Engineer: The binder covers a helix and the neighbouring loops on the surface of reactive intermediate/imine deaminase.

The target sequence is: MIERFHPASFPAPAVPLSHATRAGDFVFVSGQVATDAEAKVYIGDFTREVESVLDNVEAVLAAAGARRDQIVKVGAFLSNAALFAPFNEVYARRFGDAPPARTTVCVDFGHPDVRVEIEAIAYVG

The starting minibinder, 64 residues long, is: SEKENKEAVKEFAEERLEYLEKEVKQNGKDPELLEQYFQFLERYKPYLDKEEYKKRKKIFKKLQ

Modelled complex:
């Protein structure tokens, strides 16, 4: 059975995705982007953008019954290679001593204001 | 259930706010950390009880 999760205050996806799915012992979190108080794409300081993305990933995990320490794989997507170092600075504050597996790549986003997106897989068994 | 979902997100938000408050106090009320606290508080307000939100808002005002 596949369960689908949407945190209550998150906007309904405009495209065909769920914020998270759970199949057996695994939770899959769709890519999250930075959002402001009205849940719109946040534009501003890159450090705050990364913090917002990570907060949104954790909120989606919580809605699906998972925690940050249960993440086994992260996919990180950046708009520019120059963002790699400042991304890692913020990321390391959240995933200190026992980081999950990770892929980081640079991509073009479909939204002009997005500079960072993070997806995650958690193991809850 | 939707109730358990919302309560789990609330627990996350409360833990995050406690962490951010501690960081602000320990780092001399760094304006960057204050802004992080404010942005998180306002973004996750729907998950907080009315009295909890008011309490956190007062803490923010005292820290600026």

Analyst: All structures and binding effects here are computed, and none is measured. Each mutant carries edits to the binder and is compared with the baseline, the best design so far.

Engineer: What do p.Val9Trp and p.Tyr47Lys do?

Analyst: Predicted affinity falls sharply, and no reliable pose emerges. In the baseline, Val9 in helix 1 rests on the target's Ala62 and Ala63, while Tyr47 in helix 2 hydrogen-bonds to target Ala8 and Ser9. Added bulk or lost loop bonds could be responsible.

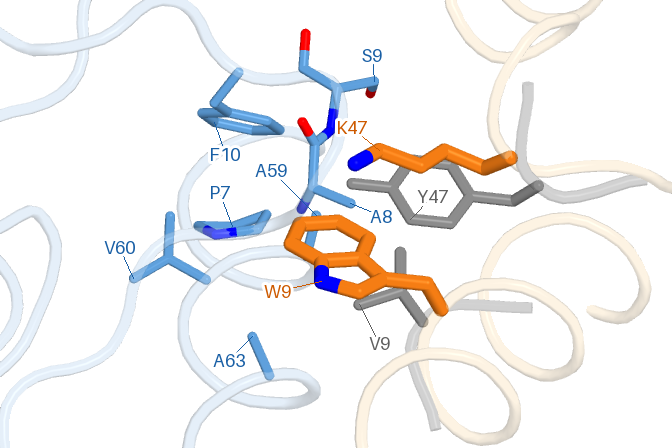
Edits p.Val9Trp and p.Tyr47Lys are overlaid on the baseline pose near target Ala63 and Ser9, with old side chains gray, new ones orange and target residues blue. The close-ups each come from a single predicted structure, whose polar contacts are dashed; only those that persist from model to model count as bonds in the text.

Engineer: How about p.Phe12Gln with p.Gln39Leu?

Analyst: Predicted affinity is far lower, with the binder's placement uncertain. Phe12 lies against Asp55, Glu58 and Ala59 on the target helix, whereas Gln39 only grazes the target. Losing the ring seems the likelier cause.

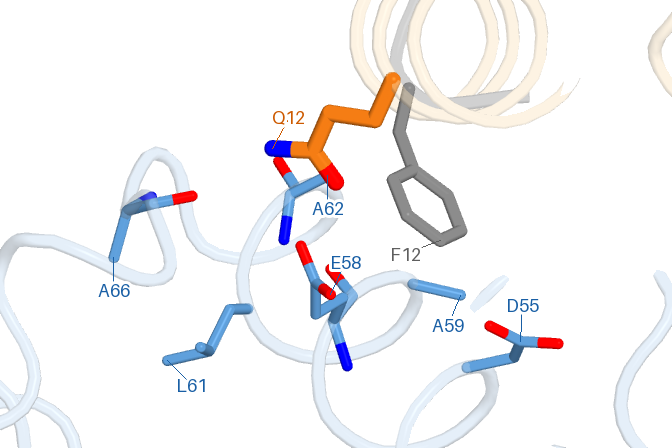
Edit p.Phe12Gln is overlaid on the baseline pose beside target Asp55, Glu58 and Ala59.

Engineer: And p.Phe40Lys with p.Tyr44Arg?

Analyst: Predicted affinity drops steeply, leaving no trustworthy pose. These helix 2 rings cover target Asp55 and Ala59, and Tyr44 hydrogen-bonds to target Asn56 and the Asp55 backbone. Flexible, charged chains probably replace that packing poorly.

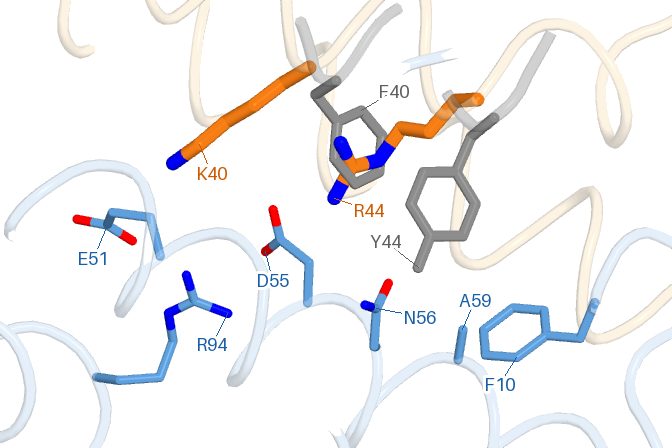
Edits p.Phe40Lys and p.Tyr44Arg are overlaid on the baseline pose near target Asp55, Asn56 and Ala59.

Engineer: What follows from p.Phe12Leu and p.Glu32Ala?

Analyst: Much lower predicted affinity, and no dependable pose. Leucine is hydrophobic but may not cover the target helix as phenylalanine does. Alanine also gives up the Glu32 salt bridge to target Arg48, so the effects cannot be separated.

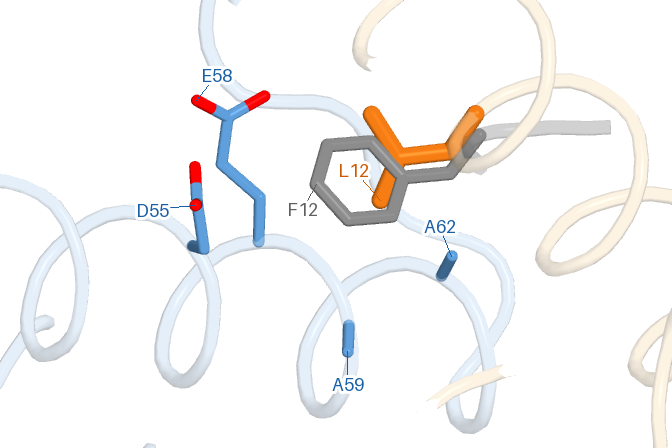
Edit p.Phe12Leu appears beside target Asp55, Glu58 and Ala59.

Engineer: What about p.Asn5Tyr and p.Arg43Leu?

Analyst: Predicted affinity falls a long way, and the complex is unresolved. Baseline Asn5 touches target Ala63, while Arg43 fits against target Phe10, Ala37 and Ala39 and hydrogen-bonds to Thr35. A leucine side chain cannot supply that bond, which may matter.

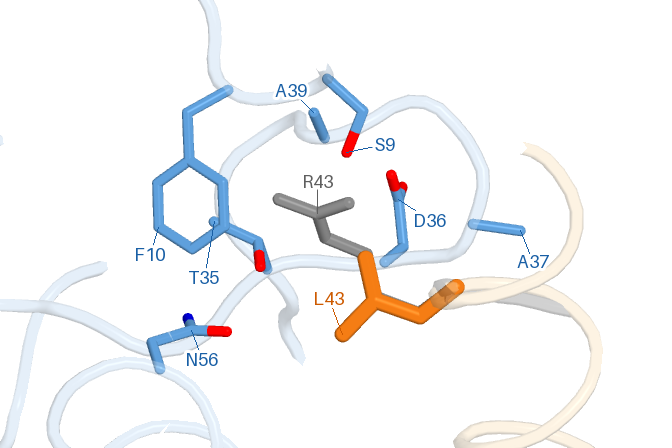
Edit p.Arg43Leu is overlaid on the baseline pose among target Phe10, Thr35 and Ala37.

Engineer: How do p.Asn5Arg and p.Val9Arg fare?

Analyst: Predicted affinity is much lower. The arginines still reach the target's alanine patch around Ala63, but the binder shifts, losing its salt bridge to target Arg48 and hydrogen bonds to the backbone of Asp55 and Ala8. Long chains here may pull distant contacts out of line.

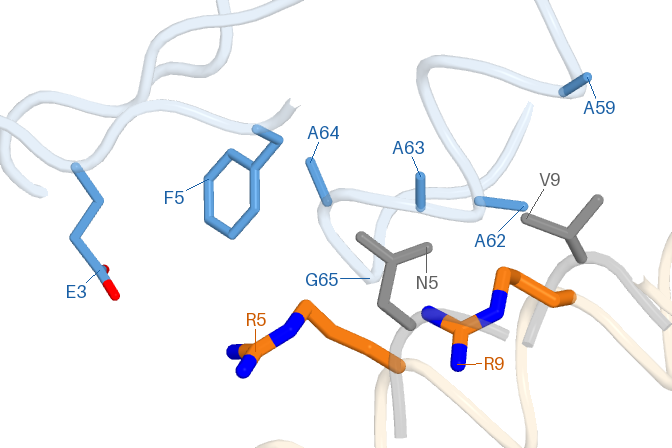
Edits p.Asn5Arg and p.Val9Arg appear near target Phe5, Ala62 and Ala63.

Engineer: And p.Gln36Tyr with p.Tyr44Phe?

Analyst: Predicted affinity rises, and this mutant becomes the baseline. Gln36 touches only target Glu51, whereas Tyr36 also meets Tyr42, Arg48 and Ser52 and hydrogen-bonds to Asp55. Phe44 stays on target Ala59 without tyrosine's hydrogen bonds. The pose shifts, bringing binder Leu33 onto target Arg48 as the Glu32 salt bridge breaks. Tyr36's broader contact plausibly helps, though neither edit is isolated.

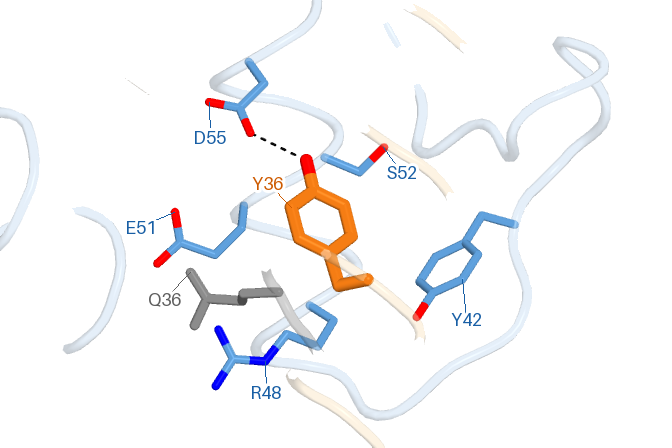
Edit p.Gln36Tyr appears among target Tyr42, Arg48, Glu51, Ser52 and Asp55.

Engineer: What do p.Asn5Met and p.Phe40His do?

Analyst: Predicted affinity falls heavily, with no convincing pose. Baseline Asn5 sits on target Ala63, their backbones hydrogen-bonded, and Phe40 covers target Asp55. Methionine might disturb the binder's loop, or the smaller, more polar histidine might pack less well.

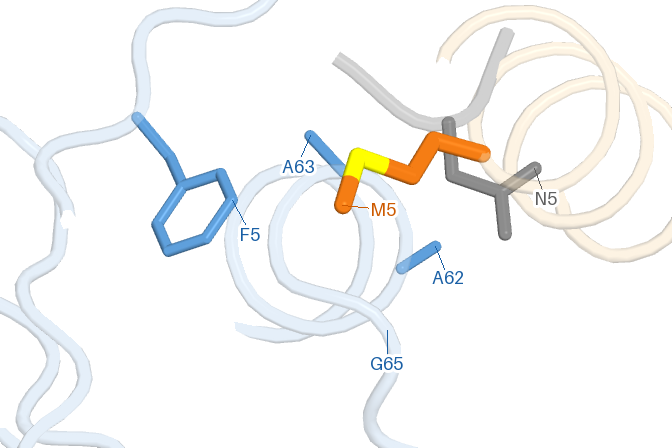
Edit p.Asn5Met appears near target Phe5, Ala62 and Ala63.

Engineer: How about p.Ser1Tyr and p.Phe40Tyr?

Analyst: This mutant has far lower predicted affinity. Tyr1 gains packing on target Arg4 and His6, and Tyr40 still covers Asp55. However, binder Glu2 approaches the like-charged target Glu3, and Asn5 loses its packing on target Ala63. These mixed changes do not clearly explain so large a fall.

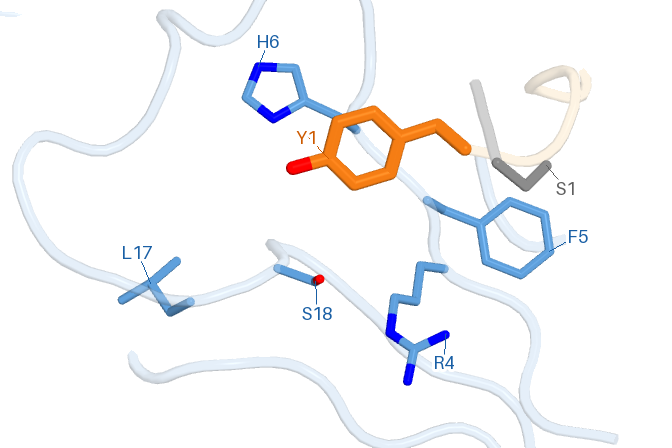
Edit p.Ser1Tyr appears beside target Arg4 and His6.

Engineer: What happens with p.Ala8Leu and p.Phe40Lys?

Analyst: Predicted affinity is lower. Leu8 reaches beyond target Ala62 to Gly65, Ala66 and Arg67, and Lys40 forms a salt bridge with target Asp55. Yet binder Leu33 and Phe44 lose their packing, and Gln39 its hydrogen bond to target Ala37. Those losses may outweigh the gains.

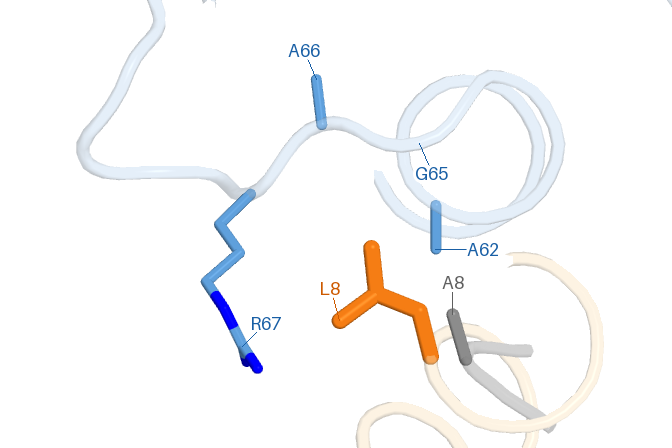
Edit p.Ala8Leu appears near target Ala62, Gly65, Ala66 and Arg67.

Engineer: And p.Arg43Met with p.Tyr47Met?

Analyst: There is a large fall in predicted affinity. The methionines touch target Phe10 and Ala8, respectively, but the original hydrogen bonds to Thr35, Ala8 and Ser9 disappear. These target loops seem to need polar partners as well as packing.

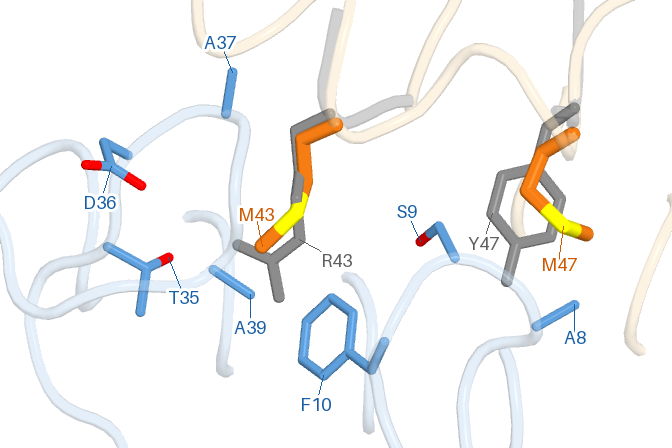
Edits p.Arg43Met and p.Tyr47Met appear beside target Ala8, Ser9, Phe10 and Thr35.

Engineer: What about p.Tyr36Asn and p.Arg43Gln?

Analyst: Predicted affinity falls. Asn36 reaches only target Glu51. Gln43 hydrogen-bonds to target Thr35 and Asn56 but lacks arginine's packing on Ala37 and Ala39, and the binder shifts. The shorter side chains probably fill this surface less well.

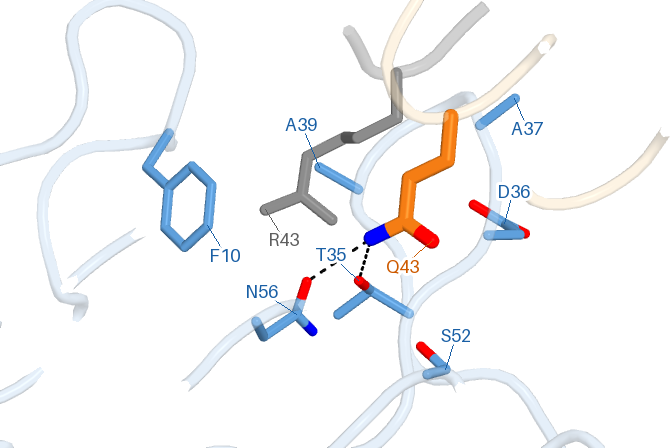
Edit p.Arg43Gln appears among target Thr35, Ala37, Ala39 and Asn56.

Engineer: How do p.Arg16Asp and p.Leu33Asp fare?

Analyst: Predicted affinity is far lower. Arg16 in helix 1 forms salt bridges with target Glu51 and Asp55, whereas Asp16 puts a negative charge beside Asp55. That reversal likely costs more than Asp33 can recover by trading packing on target Arg48 for a salt bridge.

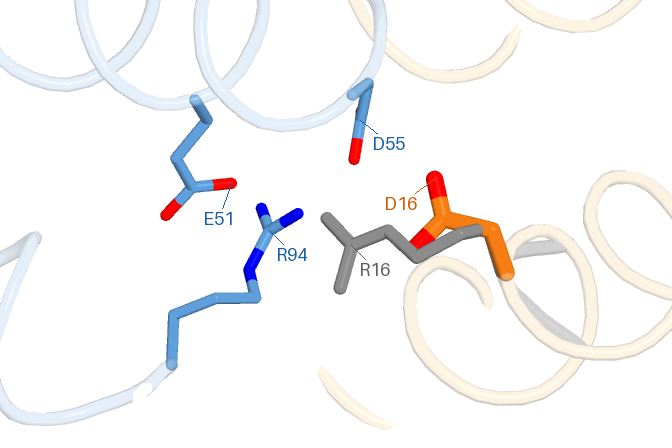
Edit p.Arg16Asp appears near target Glu51, Asp55 and Arg94.

Engineer: And p.Arg16Gln with p.Arg43Leu?

Analyst: Predicted affinity falls sharply, and the binder has no reliable placement. The edits remove the charge that pairs with target Glu51 and Asp55 and the group that bonds to target Thr35. Either loss could matter.

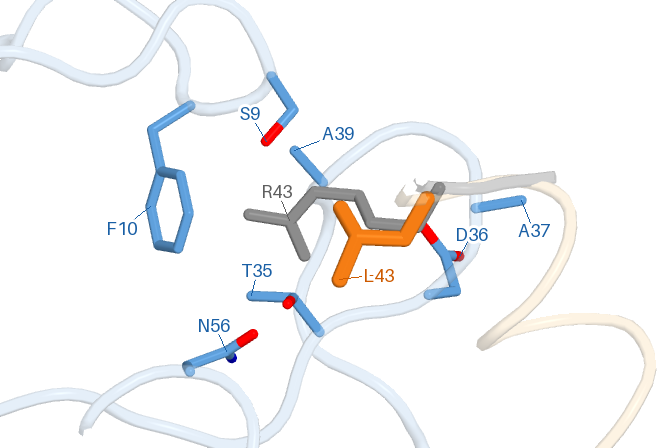
Edit p.Arg43Leu is overlaid on the baseline pose near target Ser9, Thr35 and Ala37.

Engineer: What do p.Glu4Lys and p.Gln39Phe do?

Analyst: Predicted affinity is about unchanged, so the baseline stays. Lys4 loses glutamate's contacts with target Pro7, Ala8 and Ala63. Phe39 gives up a hydrogen bond to the target's Ala37 backbone but spreads across Asp36, Ala37 and Tyr42. Gains and losses may cancel.

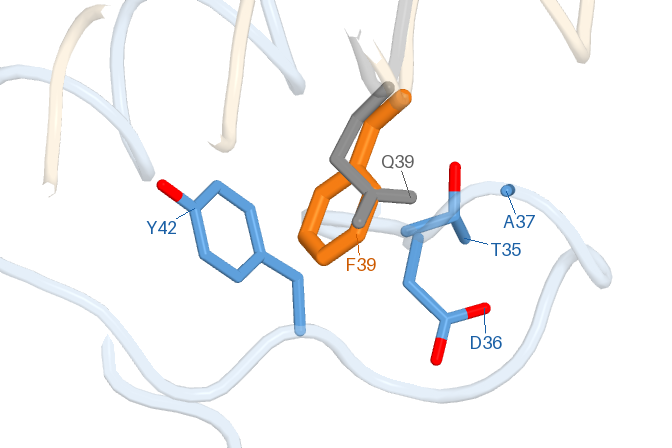
Edit p.Gln39Phe appears beside target Asp36, Ala37 and Tyr42.

Engineer: How about p.Glu32Ser and p.Gln39Asn?

Analyst: Predicted affinity is higher, and both edits enter the baseline. Ser32 removes a negative charge beside target Asp45 and hydrogen-bonds to Arg48. Asn39 keeps the bond to the target's Ala37 backbone and adds packing there. Binder Asp30 now pairs with target Arg48, and binder Glu35 bonds to target Tyr42, although Tyr36 loses some packing. Reduced repulsion may contribute, but neither edit is tested alone.

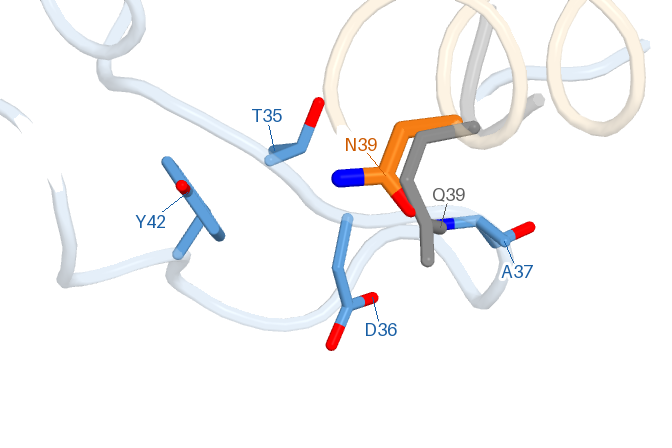
Edit p.Gln39Asn appears beside target Asp36, Ala37 and Tyr42.

Engineer: What happens with p.Leu33Asp and p.Asn39Phe?

Analyst: Predicted affinity falls. Asp33 forms a salt bridge with target Arg48, but binder Asp30 and Ser32 lose their bonds to it. Phe39 gains contact with target Tyr42 and loses the hydrogen bond to Ala37. The new contacts seem to displace a more favorable polar network.

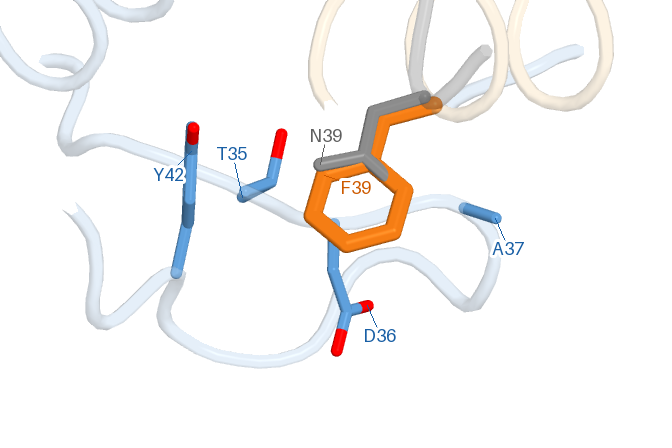
Edit p.Asn39Phe appears beside target Asp36, Ala37 and Tyr42.

Engineer: Which design is best overall?

Analyst: The one carrying p.Glu32Ser, p.Gln36Tyr, p.Gln39Asn and p.Tyr44Phe. Its predicted affinity is far higher than the starting design's, and its interface is confidently modelled.

Its sequence is: SEKENKEAVKEFAEERLEYLEKEVKQNGKDPSLLEYYFNFLERFKPYLDKEEYKKRKKIFKKLQ

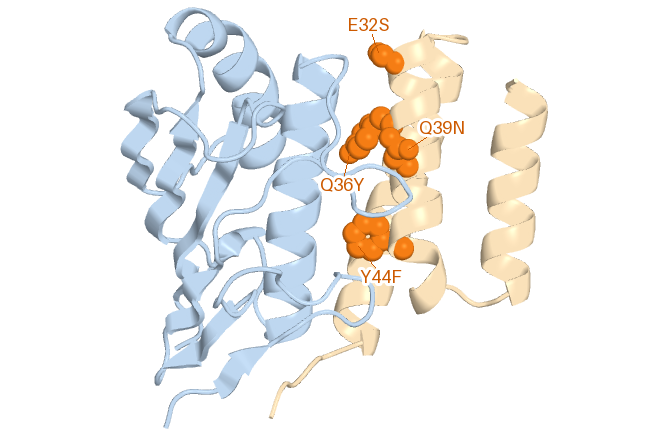
The final complex shows the target in pale blue and the binder in pale orange, with side chains that differ from the start as orange spheres.

Engineer: So what does this target want from a binder?

Analyst: The edits come in pairs, so preferences at single positions are inferences. Along the target helix, the predictions favor aromatic rings at binder positions 12, 36, 40 and 44, compact residues at 5, 8 and 9 facing the alanine patch, and a positive Arg16 beside target Asp55. Against the target loops they favor side chains that both pack and hydrogen-bond, namely Asn39, Arg43 and Tyr47. Near target Asp45 and Arg48, they favor a small, neutral Ser32 flanked by Asp30 and Leu33.

They disfavor bulky residues on the alanine patch, acids facing target Asp55 or Asp45, purely hydrophobic replacements at 43 and 47, and new salt bridges that come at the expense of existing packing and hydrogen bonds.